# Fitting a helical minibinder to the strands of a PilZ domain protein

A phenylalanine stood out from one strand of the target, a PilZ domain-containing protein from Bdellovibrionales, and two helices of a 69-residue minibinder met over its ring.

Target sequence: MNKANSAFEDKGYFRRQYPRRAMKRKIGILCDGTYFVCESGEIGEGGMSIVTDYVLTEGHEVVVSFQVPGGDFVFLRGVVRSTQKKEGDHKVTHGLSFNQIAFSTKRQIRAFVSARTQSELN

Starting binder: QKKLTAKEATKEGLKVVEEKMKAAKEKTSDVAHEILKLAFEKIKDLSKKEQTEAVNKLKQTIEKMIKEQ

Predicted complex (target, then binder):
């Protein structure tokens, strides 16, 4: 429906091509000549969210490093796509999209997401 | 205040990784992140493309050292 298109742009509903799973881990971010560590929120084959007090610029490229749970320590290239700040929270959440992800890494992320339990869905 | 070439800066970053990872009691992902932060100081002045290439090399070394323990 035409009216639904406008409504879900700010939430990313139905625009995600891949399912995601919560992943709360320390991750490394390289962006704009700065490398820092922050926590992830959720991850899927197409991207992830990060929670940080270091605000990134939308449209800028990033390199993300982390251990895929049950998998390898990986590096992924991506782009900052969104910024959300909840009222009363001093940290921001950035949505990242991944570029040119290696097949072996994509498989590991897919395996992690597919192992999501019923309690995580709630 | 001498600026290093990409090759020289990457070498210094790799040295940090190899020395710090070898010295680490456990080669966990948390330790790897802190070591990467230190190693990145050696390459932070490189161009964006050069940083990405250097980080890929640092990653390969870290993966190898984690798997070898």
């Amino acid at each position: 429906m035409n009216k639904a298109n406008s409504a879900f742009e700010d939430k990313g509903y139905f625009r995600r091509q891949y399912p995601r799973r919560a992943m709360k881990r320390k991750i490394g971010i390289l962006c704009d000549g700065t490398y820092f560590v922050c926590e992830s929120g959720e991850i899927g084959e197409g991207g992830m969210s990060i929670v940080t007090d270091y605000v990134l610029t939308e449209g800028h490229e990033v390199v993300v490093s982390f251990q895929v749970p049950g998998g390898d320590f990986v590096f992924l290239r991506g782009v900052v796509r969104s910024t959300q700040k909840k009222e009363g929270d001093h940290k921001v959440t950035h949505g990242l999209s991944f570029n040119q992800i290696a097949f072996s890494t994509k498989r590991q992320i897919r395996a992690f997401v597919s192992a999501r339990t019923q309690s995580e869905l709630n | 205040q001498k600026k290093l070439t990409a090759k020289e800066a990457t070498k210094e970053g790799l040295k940090v990784v190899e020395e710090k990872m070898k010295a680490a009691k456990e080669k966990t992902s948390d330790v790897a992140h802190e070591i990467l932060k230190l190693a990145f100081e050696k390459i932070k002045d490189l161009s964006k493309k050069e940083q990405t290439e250097a980080v890929n090399k640092l990653k390969q070394t870290i993966e190898k050292m984690i798997k070898e323990q």

The structures here were modeled, and every verdict on binding was a prediction drawn from those models, with nothing measured.

That phenylalanine was target F73. Binder helix 2 ran from it toward target Y35 and L30, while helix 3 lay along target D72 to F75. Each candidate mutated the working design, meaning the best binder so far, and was judged against it.

## The F73 ring and the L30/Y35 patch

The first candidate carried I62V, shortening a helix 3 isoleucine that rested on target F73. Predicted binding was essentially unchanged, and the starting sequence remained the working design. Valine still reached F73, which suggested that the missing methyl group mattered little.

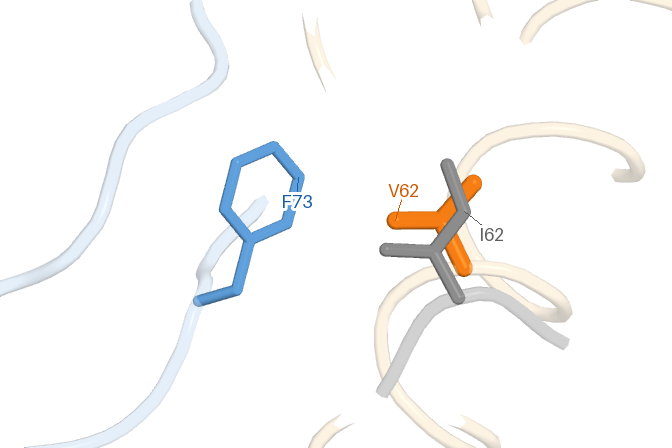
Binder mutation I62V beside target F73, with the old side chain gray, the new one orange and the target blue. In every panel, a dashed line is a polar contact in that particular model; the description keeps to bonds found in a majority of the models.

H33M, F40T and T52D came together. On helix 2, H33 had hydrogen bonded to the backbone of target K26 and touched K26, I27, S65 and F73, while F40 covered target L30, G33 and Y35. On helix 3, T52 grazed target R77. The result was a predicted loss. No reliable pose emerged; removing two interface rings was a plausible cause, but no single mutation could be blamed.

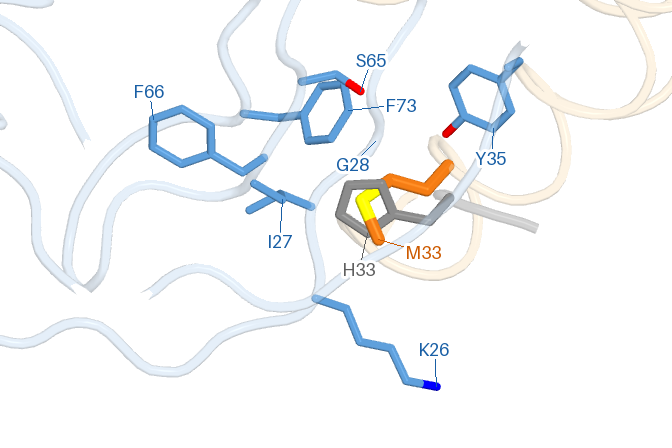
H33M among target K26, I27, Y35, S65 and F73.

F40Y added a hydroxyl to the binder ring lying on target L30, G33 and Y35. This candidate was expected to be a stronger binder and became the working design. Tyrosine kept the L30 and Y35 contacts. Further along the helix, binder D30 gained a salt bridge with target K26, and binder H33 added a hydrogen bond to target Y35 and contact with V37, though helix 3 lost some packing. The hydroxyl had no evident partner, so the benefit may have come from helix 2 settling differently.

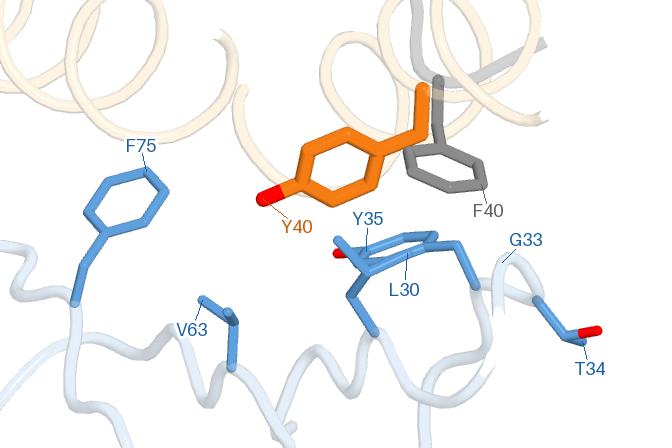
F40Y with target L30, G33, Y35 and their neighbors.

Y40W then enlarged the same side chain, which had been resting against target L30 and Y35. A large predicted loss followed, so tyrosine stayed. Tryptophan touched target L30 and G33 but gave up Y35. Its fused rings probably fitted this patch poorly, and extra hydrophobic area helps only when it can lie against something.

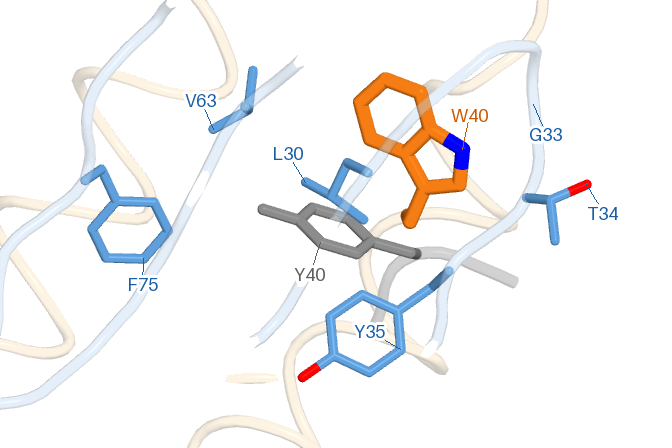
Y40W with target L30, G33, Y35 and their neighbors.

K37G removed the helix 2 lysine side chain that leaned on target Y35. The candidate was expected to be a much weaker binder, and it could not be placed with confidence. Lysine's methylene groups can cover an aromatic ring, and glycine tends to loosen helices, so both packing and helix stability may have suffered.

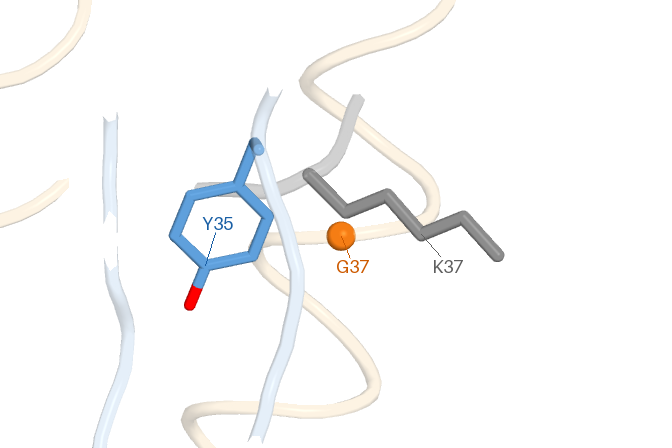
K37G next to target Y35.

## The F73/F75 strand and its polar flanks

In helix 3, E63A trimmed a glutamate that lay against target F75. This gave a predicted loss, and the working design kept E63. Alanine touched target F73 instead, while binder H33 lost its hydrogen bond to target Y35 and binder L36 left target F75. New contacts appeared around target L30, D32 and G33, but apparently did not make up for those losses.

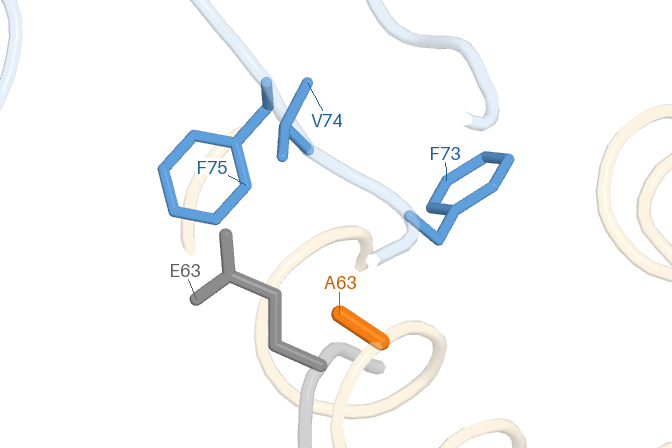
E63A beside target F73, V74 and F75.

The next candidate combined S29Y, L36I and Q51S. Binder S29 had touched target F73, binder L36 had spanned target Y35, F73 and F75, and binder Q51 had only brushed target G33. The predicted loss was large, with no trustworthy pose to inspect. A bulky tyrosine or a beta-branched isoleucine could have upset the fit of helix 2, but their effects were not separated.

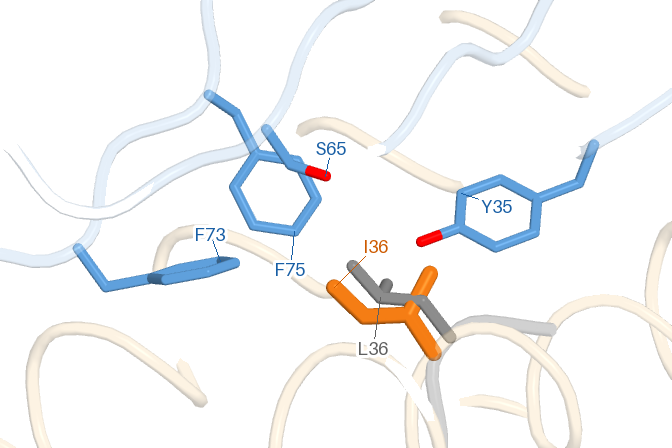
L36I among target Y35, S65, F73 and F75.

H33F replaced the binder histidine that hydrogen bonded to the target's K26 backbone and to Y35, while nestling against K26, I27, V37 and F73. A far weaker binder was expected. The model offered no dependable pose, but phenylalanine keeps a flat ring while lacking histidine's nitrogens, which suggested that this site needed hydrogen bonding as well as shape.

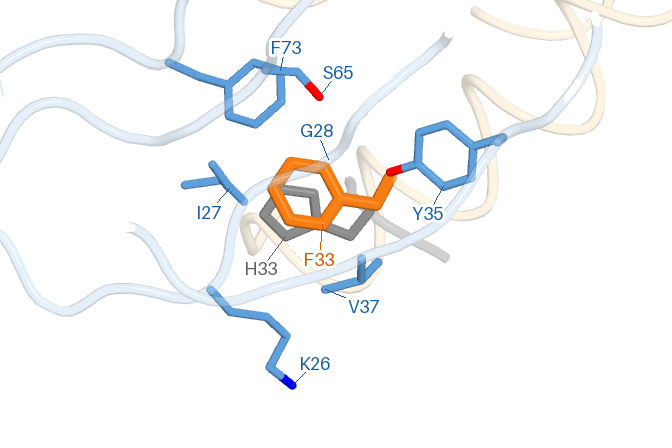
H33F surrounded by target K26, I27, Y35, V37 and F73.

One turn away, D30P exchanged the binder aspartate paired with target K26 for proline. It brought a large predicted loss and left the binding geometry uncertain. Proline cannot form that salt bridge and also constrains the backbone, so either effect could have been responsible.

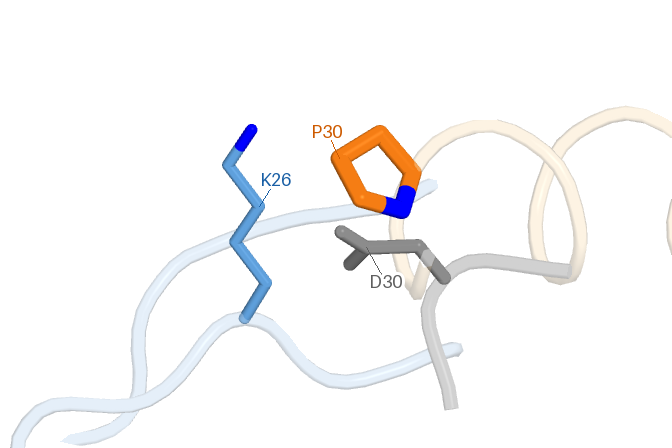
D30P opposite target K26.

N56Y put an aromatic ring where a helix 3 asparagine had hydrogen bonded to target R77. This candidate was expected to bind much more weakly. With no convincing pose, the cause stayed open, although losing that bond or having to accommodate tyrosine in this particular arrangement might have contributed.

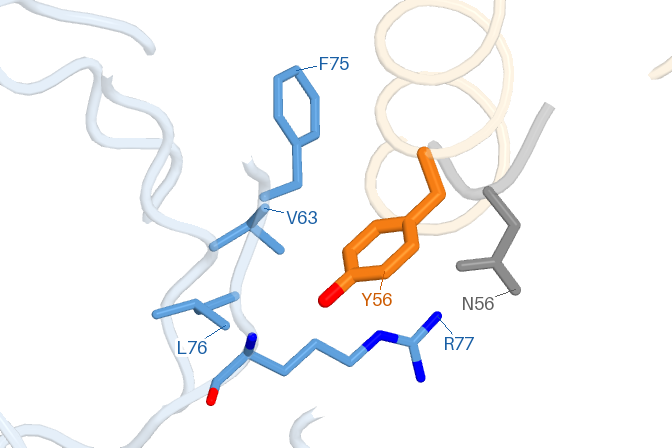
N56Y near target V63, F75, L76 and R77.

H33E, I62M and E63I changed both contacting helices. Binder H33 had held its hydrogen bonds to target K26 and Y35, and binder I62 and E63 both lay on target F75. Here the predicted loss was again large, and the F40Y variant remained the working design. No pose was reliable. Replacing histidine was a reasonable suspect given H33F, though the other mutations could not be cleared.

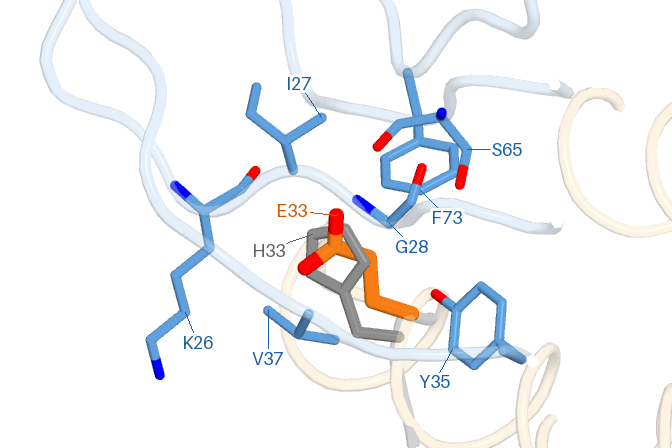
H33E, laid onto the earlier design's pose, with target K26, I27, Y35, V37 and F73.

## Helix 3 along the aromatic strand

I66M swapped a helix 3 isoleucine touching target F73 for methionine. The outcome was a large predicted gain, and M66 joined Y40 in the working design. Methionine touched the same F73, so the contacts alone did not explain the change. Its longer, more flexible side chain may have fitted the ring better, and methionine also generally suits helices better than isoleucine.

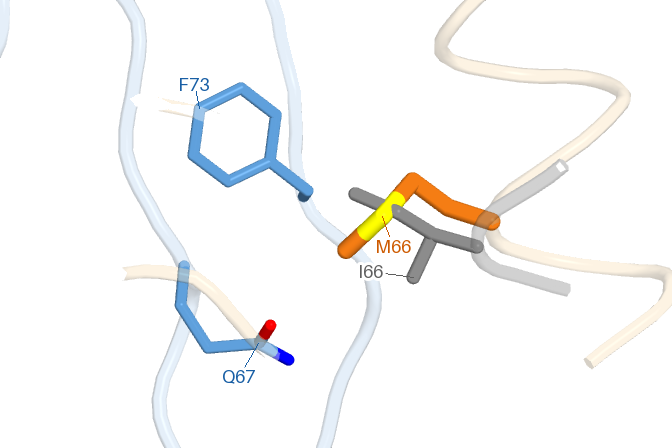
I66M beside target Q67 and F73.

Another candidate joined K37G, N56I and E63A. Binder K37 had rested on target Y35, binder N56 had hydrogen bonded to target R77, and binder E63 now only skimmed target F73 and F75. It was expected to be a much weaker binder and was dropped. Isoleucine found target F75, but glycine hardly reached Y35 and alanine hardly reached F73. Target R77 lost its hydrogen bonds to both position 56 and the backbone of binder T52. K37G had been damaging alone and probably contributed here.

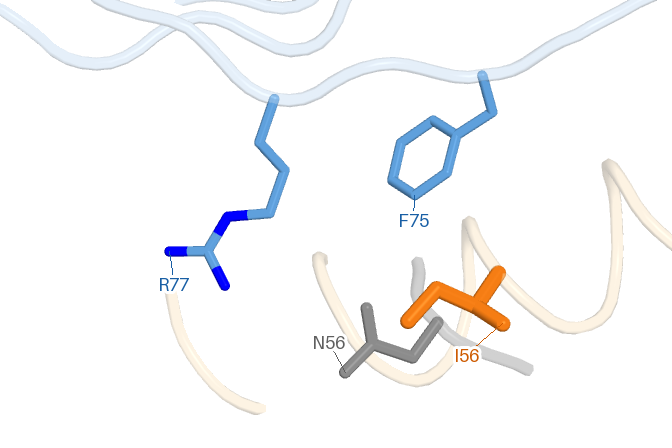
N56I with target F75 and R77.

Y40H, K59V and E63A were then applied together. The tyrosine had covered target L30 and Y35, the lysine had lain on target F75, and the glutamate had marginal contact with target F73 and F75. A predicted gain carried all three into the working design.

Histidine kept Y35, valine spread across F73, V74 and F75, and alanine settled on F73. Binder K48 also formed a salt bridge with target D32, although binder L36 withdrew from both phenylalanines. Compact nonpolar side chains may have let helix 3 sit closer to the strand. The credit belonged to the combination, especially since E63A alone had been a predicted loss in an earlier background.

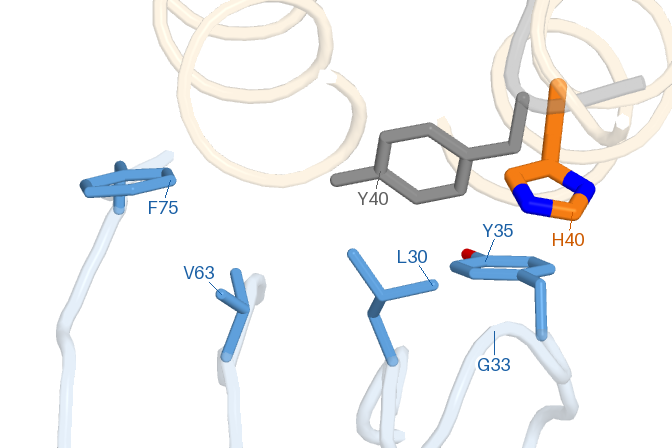
Y40H with target L30, G33, Y35 and their neighbors.

## Both helices around F73 and F75

S29A removed the hydroxyl from a helix 2 serine that now touched target Q67. The prediction hardly moved, and serine was retained. Alanine made the same contact, so the hydroxyl appeared dispensable.

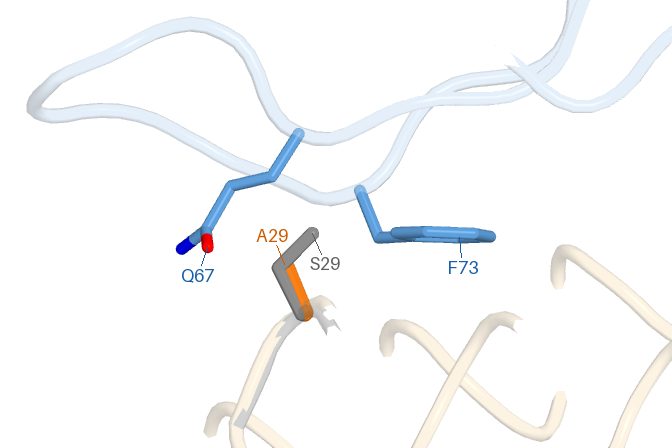
S29A near target Q67 and F73.

V59L lengthened the binder valine spanning target F73, V74 and F75. Neither a gain nor a loss was predicted, leaving valine in place. Leucine held both phenylalanines and traded V74 for target S65. Either aliphatic side chain seemed able to cover this hydrophobic stretch.

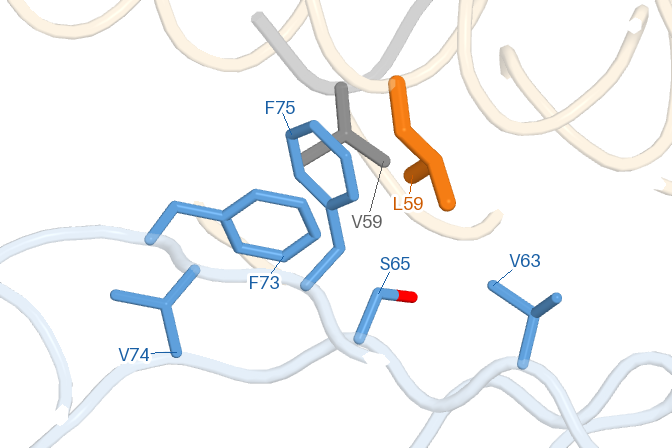
V59L among target V63, S65, F73, V74 and F75.

L14E, H33Y and A63E altered all three helices. Binder L14, in helix 1, had no consistent target contact. Binder H33 bonded to the target's K26 backbone and touched K26, I27, F66 and F73, and binder A63 sat on target F73. The candidate was expected to be a far weaker binder.

Tyrosine reproduced the histidine's contacts, but the salt bridge from binder D30 to target K26 disappeared. Binder E63 lay close to the like charge of target D72, while E14 might have disturbed the binder's own fold. Any of these could have contributed, though glutamate at 63 had been acceptable in earlier designs.

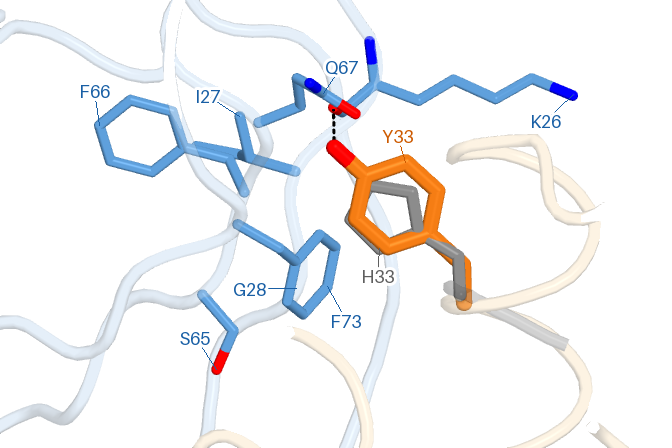
H33Y amid target K26, I27, F66 and F73.

A32G took away a helix 2 methyl group that met target F73. Expected binding stayed about level, and the working design kept alanine. Glycine scarcely reached the ring, but binder S29 came into contact with it, perhaps compensating.

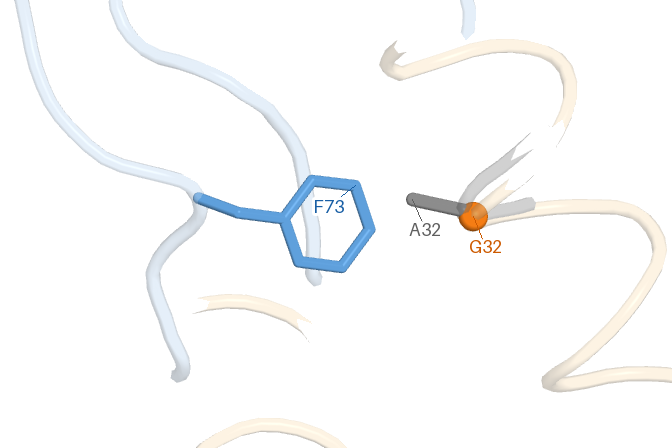
A32G next to target F73.

N56F replaced the helix 3 asparagine, which by now lay against target F75 and no longer hydrogen bonded to R77. The candidate was expected to bind about equally well and was not adopted. Phenylalanine also rested on F75, while binder T52 lost contact with target R77. The contrast with N56Y might have reflected the absence of a hydrogen bond to lose, but both the side chain and the background differed.

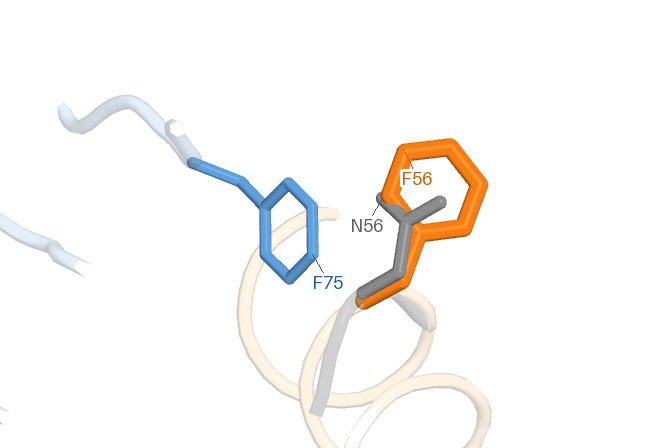
N56F against target F75.

## The interface as a whole

The best design overall carried F40H, K59V, E63A and I66M relative to the start. It was expected to be a much stronger binder than the starting sequence, and its interface was modeled with confidence.

Its sequence: QKKLTAKEATKEGLKVVEEKMKAAKEKTSDVAHEILKLAHEKIKDLSKKEQTEAVNKLVQTIAKMMKEQ

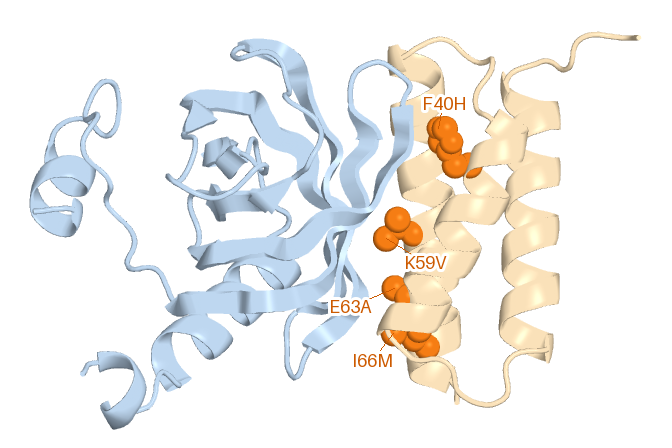
The final complex, with the target pale blue, the binder pale orange and side chains that differ from the start as orange spheres.

The predictions favored a largely nonpolar helix 3 face over target F73 to F75. Methionine at binder position 66 gave the largest predicted gain from a single mutation. Valine or leucine served at 59, isoleucine or valine served at 62, and alanine at 63 was favored only alongside H40 and V59.

On helix 2, they favored histidine at 33 for its bond to the target's K26 backbone, with L36 and K37 against target Y35. Position 40 suited a single ring that also reached Y35: tyrosine over phenylalanine, or histidine within its combination. Small residues sufficed at 29 and 32. Around the rim, binder D30, K48 and K67 paired with target K26, D32 and D72, respectively.

The predictions argued against phenylalanine at 33, tryptophan at 40, glycine at 37 and proline at 30, and against replacing binder N56 while it was hydrogen bonded to target R77.